# A nanobody against a Gfo/Idh/MocA-like oxidoreductase domain

Our target is the Gfo/Idh/MocA-like oxidoreductase N-terminal domain-containing protein from a Sphingobacteriales bacterium.

Target sequence: MSKVTSAGVIECGINNETTISDRIGNTQGLALKKVLVKNRASIAAAQQLYPMAELVDNTAAIIQDDTIELVLVADPQKEDKDLISQVMQSGKHVRII

Starting nanobody, numbered sequentially along the chain: EVQLQASGGGLVQAGGSLRLSCAASGRTSSIFSMAWFRQAPGKEREFVTAIIVSIGVTSYTDSVKGRFTISRDNAKNTVYLEMNSLKPEDTAVYYCATSGRSIDLLGIPASDFDYWGQGTQVTVSS

Predicted complex (target, then binder):
């Protein structure tokens, strides 16, 4: 019997070196429910990577969703430390990818 | 390949302090995170602390919060573990490890780490 972990994604950046295999390998076995895209210019690219996830526009939509057990934070920069701390404080599991 | 050299262990009285270091060499540009684990006799290796090298985010197991601090030097290839207010329960072989890919920041498993150093013994006497 297997259980699929429900996850939210906070996509902090997509660049020309980001590959689908880098993201897909880190999401194997997860039900990706919600995605927040920090850079709105990257929404189309993010939807290609996370086609089943609901696009959200704020961190509260992920943090306050009790069905989300794990938050993936993709390609964060130093400016994202406070965001990561906020998610850690929520008690959810946090994975940096 | 990454090679790791941990050092700085020793014998210290309870309440004392030690500073461990872990130097990385080889393909160090592939390092995503560096961590310390520890293993007491007869126990499984347990997570102590980790740092994401590019952004400086840290995570600590509950039993060491407020007493231990992970840091890295500006060269990015060496991490330190400052251990203060040491207790006999901290006695263990301490291992440093690196990962080239994602890690969980809460409940970090050893399986997320690809390269491991030799251990350094920390013994805390009462």
């Amino acid at each position: 019997m297997s259980k699929v972990t429900s996850a939210g994604v906070i996509e902090c950046g997509i660049n020309n070196e980001t590959t689908i295999s880098d993201r897909i390998g880190n999401t194997q076995g997860l039900a990706l429910k919600k995605v927040l895209v920090k850079n709105r210019a990257s929404i189309a690219a993010a939807q290609q990577l996370y086609p089943m996830a609901e696009l959200v526009d704020n961190t509260a939509a992920i943090i306050q969703d009790d069905t989300i057990e794990l938050v993936l934070v993709a390609d964060p920069q130093k400016e994202d430390k406070d965001l990561i701390s906020q998610v850690m404080q929520s008690g959810k599991h946090v994975r940096i990818i | 390949e990454v090679q790791l050299q941990a050092s700085g262990g020793g014998l210290v009285q309870a309440g004392g302090s030690l500073r461990l270091s872990c130097a990385a060499s080889g393909r160090t540009s592939s390092i995503f995170s560096m961590a310390w684990f520890r293993q007491a006799p007869g126990k499984e290796r347990e997570f102590v602390t980790a740092i994401i090298v590019s952004i400086g985010v840290t995570s600590y197991t509950d039993s060491v919060k407020g007493r231990f601090t992970i840091s890295r030097d500006n060269a990015k290839n060496t991490v330190y573990l400052e251990m203060n207010s040491l207790k006999p329960e901290d006695t263990a072989v301490y291992y440093c490890a690196t990962s080239g890919r994602s890690i969980d920041l809460l409940g970090i498993p050893a399986s997320d780490f690809d390269y491991w150093g030799q251990g350094t013994q920390v013994t805390v006497s009462s």

Every structure and binding outcome here is predicted by computation; none is measured.

## CDR2 and CDR3 beside the target's helix and strand

We begin with Gly56Gln/Val57Thr/Leu105Phe. In the binder's CDR2, Gly56 grazes target Lys81, and Val57 rests against target Lys81 and Ile84. In CDR3, Leu105 lies against target Met88, Val94 and Ile96, and forms a backbone-to-backbone hydrogen bond with Val94. The interaction is predicted to suffer, and no reliable pose emerges. A ring may fit poorly in the leucine's place, though any of the changes could be responsible.

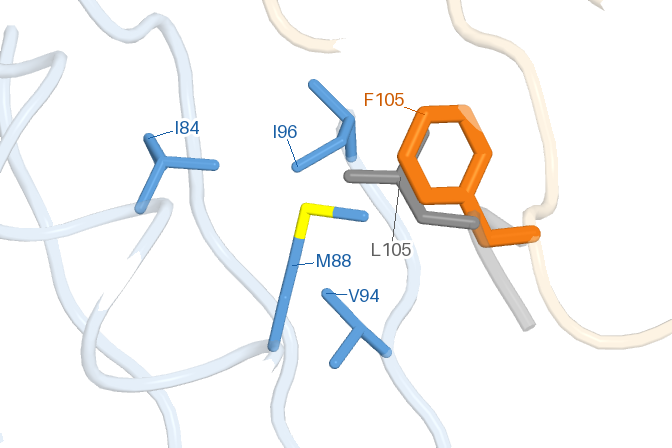
Binder Leu105Phe, with the old side chain in gray, the new one in orange, and target Ile84, Met88, Val94 and Ile96 in blue. Only one of the repeated predictions is pictured each time, with dashes for its possible hydrogen bonds; the description keeps to bonds found in a majority of the models.

Next is Ser54Ile, where the binder's serine only brushes target Lys78. This variant is predicted to bind worse than the starting design, and the model cannot place it with confidence. A branched, greasy side chain may be unwelcome at this polar edge.

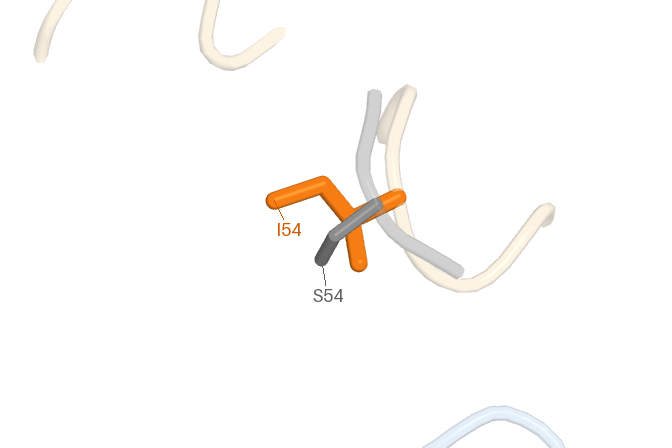
Binder Ser54Ile, with no target residue near enough to be drawn.

Arg101Ser/Ile103Glu/Leu105Tyr stays within CDR3. Binder Arg101 has no lasting contact, Ile103 hydrogen-bonds backbone to backbone with target Ile96, and Leu105 occupies the hydrophobic patch we just met. In our computational screen, the combination is predicted to weaken binding. The pose is again uncertain. Both aromatic replacements for Leu105 have now fared poorly, but neither comes alone.

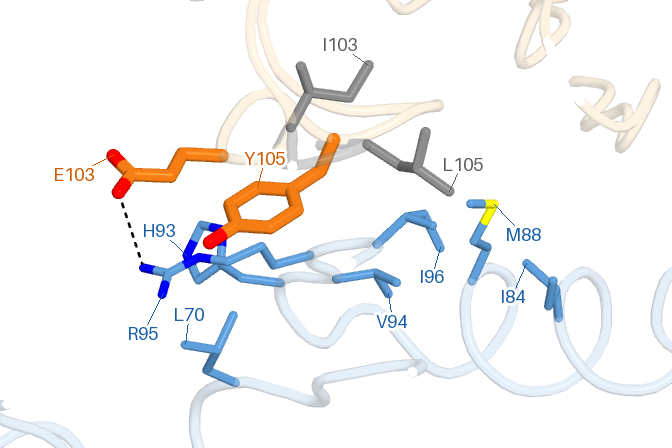
Binder Leu105Tyr and Ile103Glu, with target residues including Met88, Val94, Arg95 and Ile96.

Now take Gly107Asp, at a CDR3 glycine with no regular partner on the target. With this change, the binder is expected to hold the target far more avidly, and it becomes the running best.

Asp107 itself just skims target His93, but other contacts shift. Binder Ile52 settles against target Ile96, while binder Ser102 gains a hydrogen bond from its backbone to target Arg95 and another to the backbone of target Ile96. Ser102 leaves target Ile97, binder Ile103 loses its backbone bond, and binder Asp104 gives up a salt bridge to target Arg95. Because glycine is so flexible, replacing it may steady the loop in a better shape.

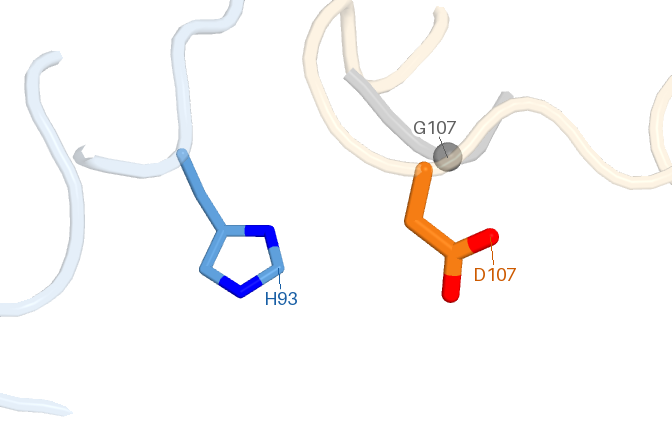
Binder Gly107Asp beside target His93.

## The flanks of the hydrophobic patch

In Thr58Trp/Ser59Phe/Leu106Asp, we replace binder Thr58 and Ser59, both at the fringe of target Met88, and Leu106, which leans on target Lys92 and His93. The modelled interaction suffers badly, leaving no dependable pose. The large rings may crowd the interface, or the short aspartate may fail to cover the surface that leucine does.

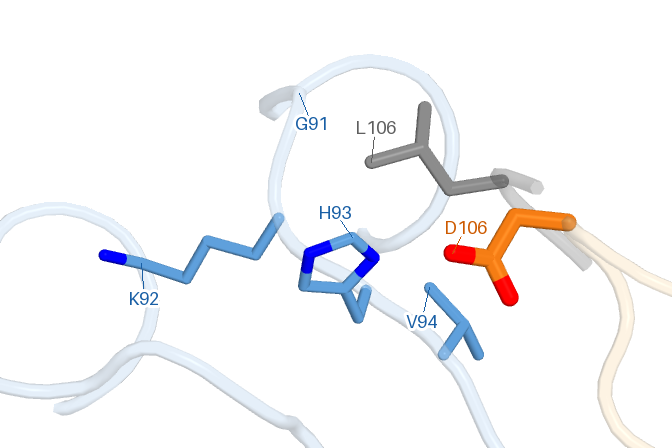
Binder Leu106Asp with target Gly91, Lys92, His93 and Val94.

Consider Gly56Leu/Val57Ile/Asp104Gln. In the running best, binder Gly56 grazes target Lys81, Val57 touches target Lys81, Ile84 and Ile96, and Asp104 lies against target His93 and hydrogen-bonds to it. The variant is predicted to bind much worse, and its placement is unresolved. Losing the acid beside the histidine could matter, as could adding bulk at the glycine.

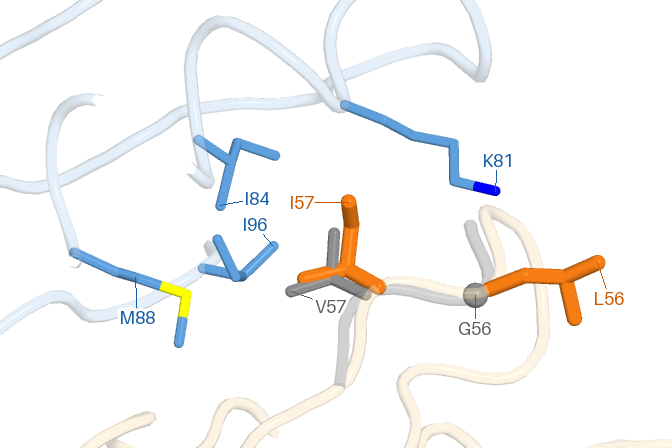
Binder Val57Ile and Gly56Leu with target Lys81, Ile84, Met88 and Ile96.

Ser54Ile/Val57Lys/Ser111Glu changes the binder serine near target Lys78, the valine against target Lys81, Ile84 and Ile96, and a CDR3 serine without a stable contact. Our screen predicts greatly weakened binding and gives no trustworthy pose. Ser54Ile has already been unfavorable alone, and Lys57 would bring positive charge to a partly hydrophobic surface beside target Lys81.

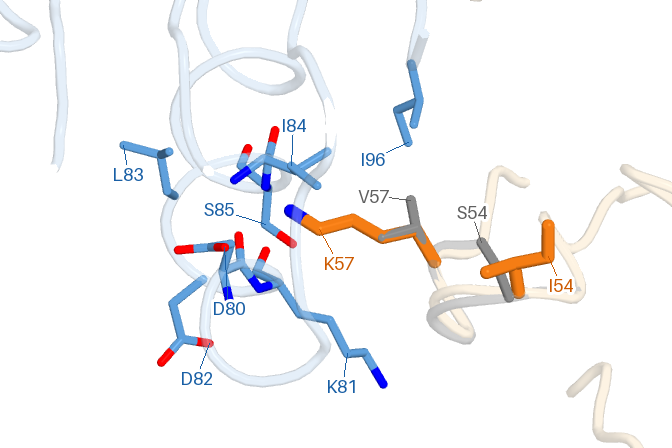
Binder Val57Lys and Ser54Ile, laid onto the earlier design's pose, with target residues including Lys81, Ile84 and Ile96.

Gly100Ser alters a CDR3 residue that makes no consistent contact. With it, the binder is expected to hold the target much as before, and we keep the glycine. The serine finds no partner either, which may be why it matters so little, although binder Ile52 slips away from target Ile96.

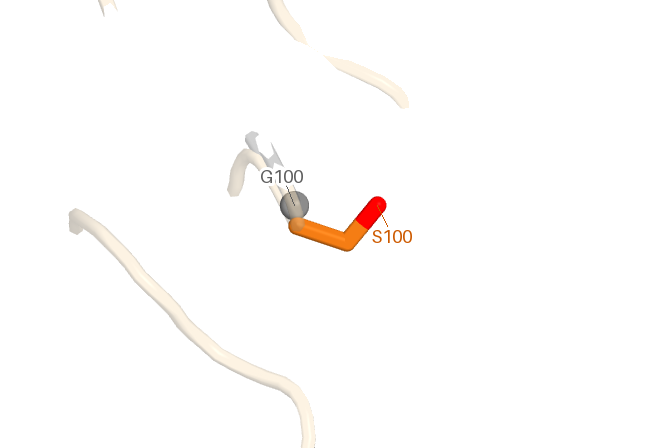
Binder Gly100Ser, with no target residue close enough to appear.

## Around the target's Pro76 loop and Ile96

We turn to Phe32Tyr/Ile55Val/Ser102Leu. Binder Phe32, in CDR1, rests on target Ile96, and Ile55 spans target Pro76, Gln77 and Lys78. Binder Ser102 makes its hydrogen bonds with target Arg95 and Ile96. The interaction is predicted to suffer severely.

Tyr32 hydrogen-bonds to the backbone of target Ile96, but the shorter Val55 reaches only target Pro76, and Leu102 trades the serine's bonds for packing on target Ile97. Those losses plausibly outweigh the gains.

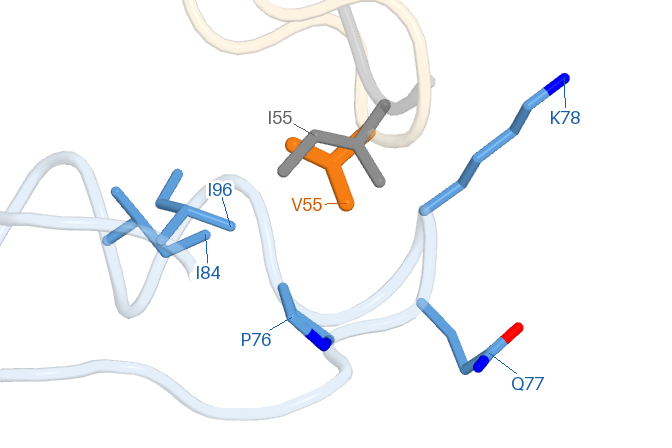
Binder Ile55Val with target Pro76, Gln77, Lys78, Ile84 and Ile96.

Phe32Asp/Ser54Arg/Ile108Val/Ala110Pro replaces the binder's phenylalanine on target Ile96, its serine near target Lys78, and two CDR3 residues without regular contacts. This variant is predicted to bind better, and all four changes enter the running best.

Arg54 hydrogen-bonds to the backbone of target Pro76, while Asp32, Val108 and Pro110 have no stable partners. Binder Ser102 gains a hydrogen bond to target Asn26 and loses the one to target Ile96, from which binder Ile52 also withdraws. Arginine's long, polar reach may suit this edge, and proline may stiffen CDR3, but we cannot assign the credit.

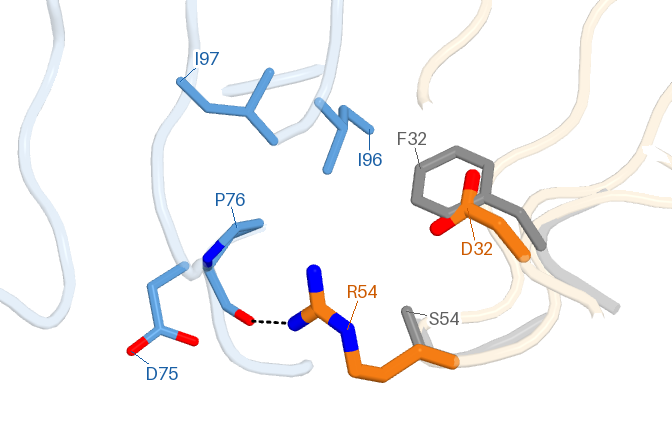
Binder Ser54Arg and Phe32Asp with target Asp75, Pro76, Ile96 and Ile97.

Ile55Glu comes on its own, at a binder residue now nestled against target Pro76, Gln77 and Ile96. In our computational screen, it is predicted to weaken binding sharply, and no convincing pose remains. The likely problem is putting a charge, which prefers water, where a nonpolar side chain covers proline and isoleucine.

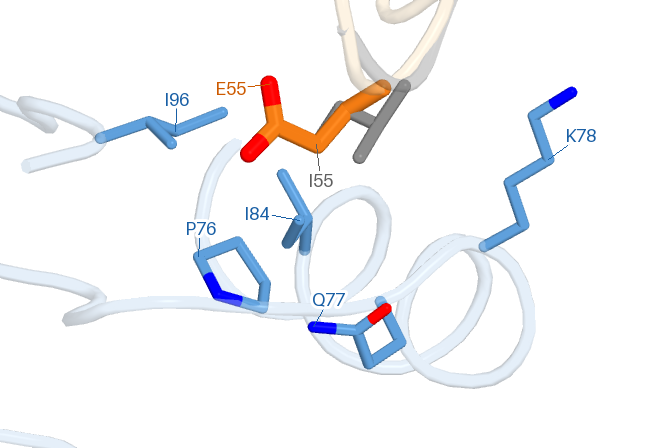
Binder Ile55Glu, laid onto the earlier design's pose, with target Pro76, Gln77, Lys78, Ile84 and Ile96.

Ile52Leu/Arg54Gly/Ile55Phe/Val57Tyr rewrites much of CDR2. Binder Ile52 hardly reaches target Ile96, and Arg54 bonds to the target's Pro76 backbone. Binder Ile55 covers target Pro76, Gln77 and Ile96, while Val57 meets target Lys81, Ile84 and Ile96. With these changes, the binder is expected to hold the target far less avidly.

Leu52 packs on target Ile96, and Phe55 spreads over target Pro76, Gln77, Lys81 and Ile84. However, Gly54 loses the hydrogen bond, Tyr57 retains only target Ile84, and binder Leu106 leaves target Lys92. The neighboring rings may be competing for one surface.

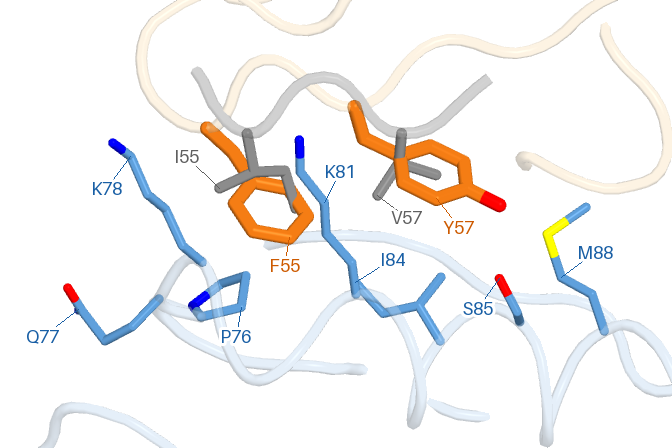
Binder Ile55Phe and Val57Tyr with target residues including Pro76, Gln77, Lys81 and Ile84.

## The helix face and the strand from His93 to Ile97

Now we have Val57Phe/Arg101Glu/Leu106Lys. Binder Val57 sits against target Lys81, Ile84 and Ile96, Arg101 has no lasting contact, and Leu106 leans on target Lys92 and His93. The interaction is predicted to benefit, so this becomes the running best.

Phe57 lies along the target helix at Lys81, Ile84 and Met88. Lys106 keeps the leucine's contacts and extends to target Gly91, hydrogen-bonding to its backbone, while Glu101 has no steady partner. Elsewhere in the binder, Arg54 gains a salt bridge to target Asp75, Ile55 shifts from target Ile96 to Lys78, and Ser102 packs on target Arg95 while releasing target Asn26.

A ring may fit this helix well when Ile55 remains beside it, and lysine offers both a greasy stem and a polar tip. The gain, though, belongs to the combination.

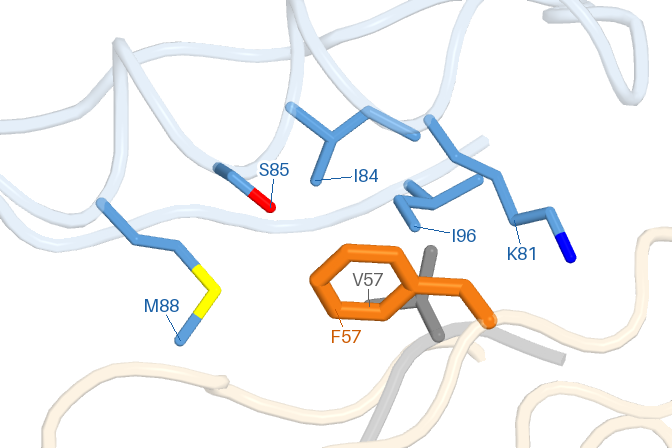
Binder Val57Phe with target Lys81, Ile84, Ser85, Met88 and Ile96.

Phe57Lys/Ser102Tyr/Asp112Glu replaces that ring on the helix and two binder residues that engage target Arg95: Ser102 through hydrogen bonds and packing, and Asp112 through a salt bridge. The variant is predicted to bind much worse, with no clear pose. Lysine may again clash in charge with target Lys81, and the larger side chains may upset the geometry around target Arg95.

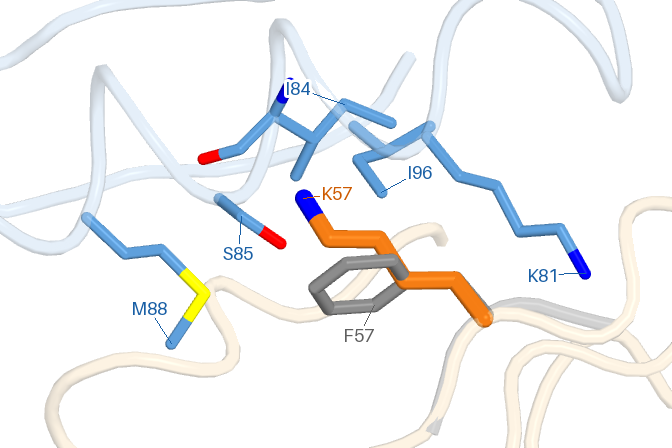
Binder Phe57Lys, laid onto the earlier design's pose, with target Lys81, Ile84, Ser85, Met88 and Ile96.

In Ile55Thr/Ser102Trp/Asp104Asn, the outgoing binder residues are the isoleucine across target Pro76 to Lys78, the serine at target Arg95, and the aspartate bonded to target His93. Our screen predicts a steep loss of binding and cannot settle on a pose. Threonine offers less nonpolar surface, tryptophan needs far more room, and asparagine removes a charge; any could contribute.

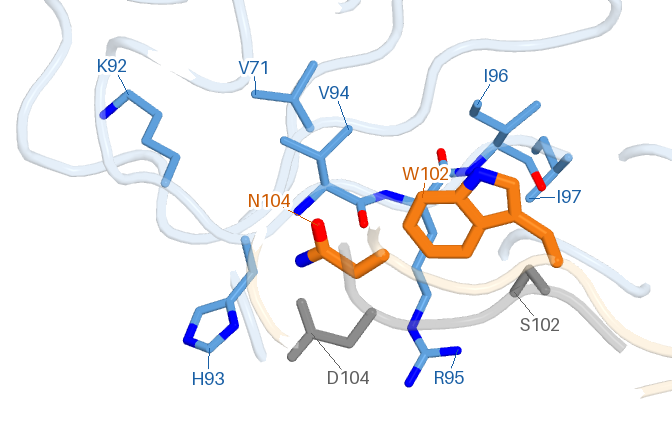
Binder Ser102Trp and Asp104Asn, laid onto the earlier design's pose, with target residues including His93, Val94, Arg95 and Ile96.

Next comes Arg54Ile/Phe57Lys/Asp107Glu/Val108Ile. Binder Arg54 holds target Asp75 and Pro76, Phe57 covers the helix, Asp107 skims target His93, and Val108 has no regular contact. With these changes, the binder is expected to grip far less avidly, and its position is uncertain. Isoleucine cannot make the arginine's polar bonds, and lysine at 57 features in another poor prediction, so CDR2 is the natural suspect.

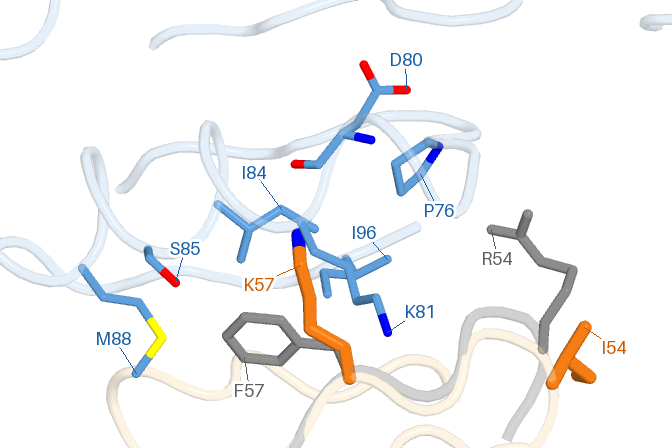
Binder Arg54Ile and Phe57Lys, laid onto the earlier design's pose, with target residues including Pro76, Lys81, Ile84 and Met88.

Asp32Asn removes a charge from a CDR1 residue with no stable contact. The modelled interaction is essentially unaffected, and we keep the aspartate. Asn32 only brushes target Ile96, suggesting that this position now contributes little.

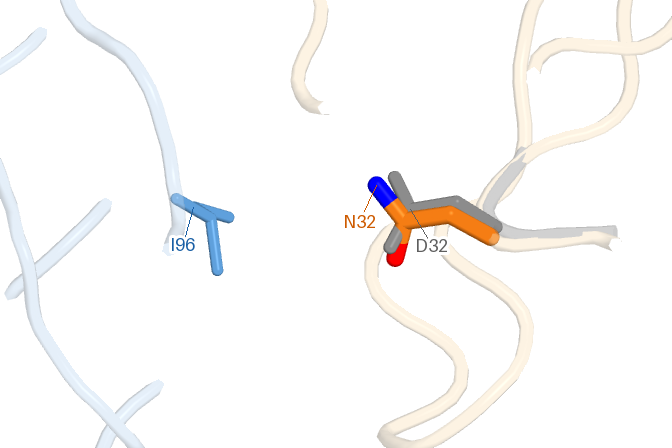
Binder Asp32Asn beside target Ile96.

## What this target wants from a binder

The overall best carries Phe32Asp/Ser54Arg/Val57Phe/Arg101Glu/Leu106Lys/Gly107Asp/Ile108Val/Ala110Pro. It is predicted to bind far better than the starting nanobody, with a confidently modelled interface.

Its sequence is: EVQLQASGGGLVQAGGSLRLSCAASGRTSSIDSMAWFRQAPGKEREFVTAIIVRIGFTSYTDSVKGRFTISRDNAKNTVYLEMNSLKPEDTAVYYCATSGESIDLKDVPPSDFDYWGQGTQVTVSS

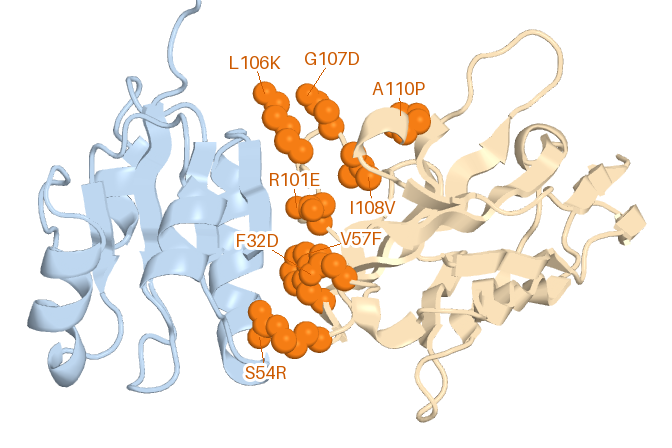
The whole final complex, with the target in pale blue, the binder in pale orange, and side chains that differ from the start as orange spheres.

The predictions favor a nonpolar center. Binder Ile55 covers target Pro76 to Lys78, Phe57 follows the helix at target Lys81, Ile84 and Met88, and Ile52 meets target Ile96. Binder Leu105 lies across target Met88, Val94 and Ile96, its backbone bonded to the strand.

Around that center, they favor polar side chains of the right reach. Long, basic ones serve at the ends: binder Arg54 for target Asp75 and Pro76, and Lys106 for target Gly91. Short ones line the strand, with binder Ser102 and Asp112 at target Arg95, and Asp104 at target His93. Binder Asp107 hardly meets the target, yet brings the clearest predicted gain from a single change, perhaps by shaping CDR3.

The firmest things to avoid are isoleucine at binder position 54 and glutamate at 55, each unfavorable alone. The predictions also lean against lysine at 57, bulk at 56 or 102, aromatic rings at 105 and neutral amides at 104, although those appear only alongside other changes.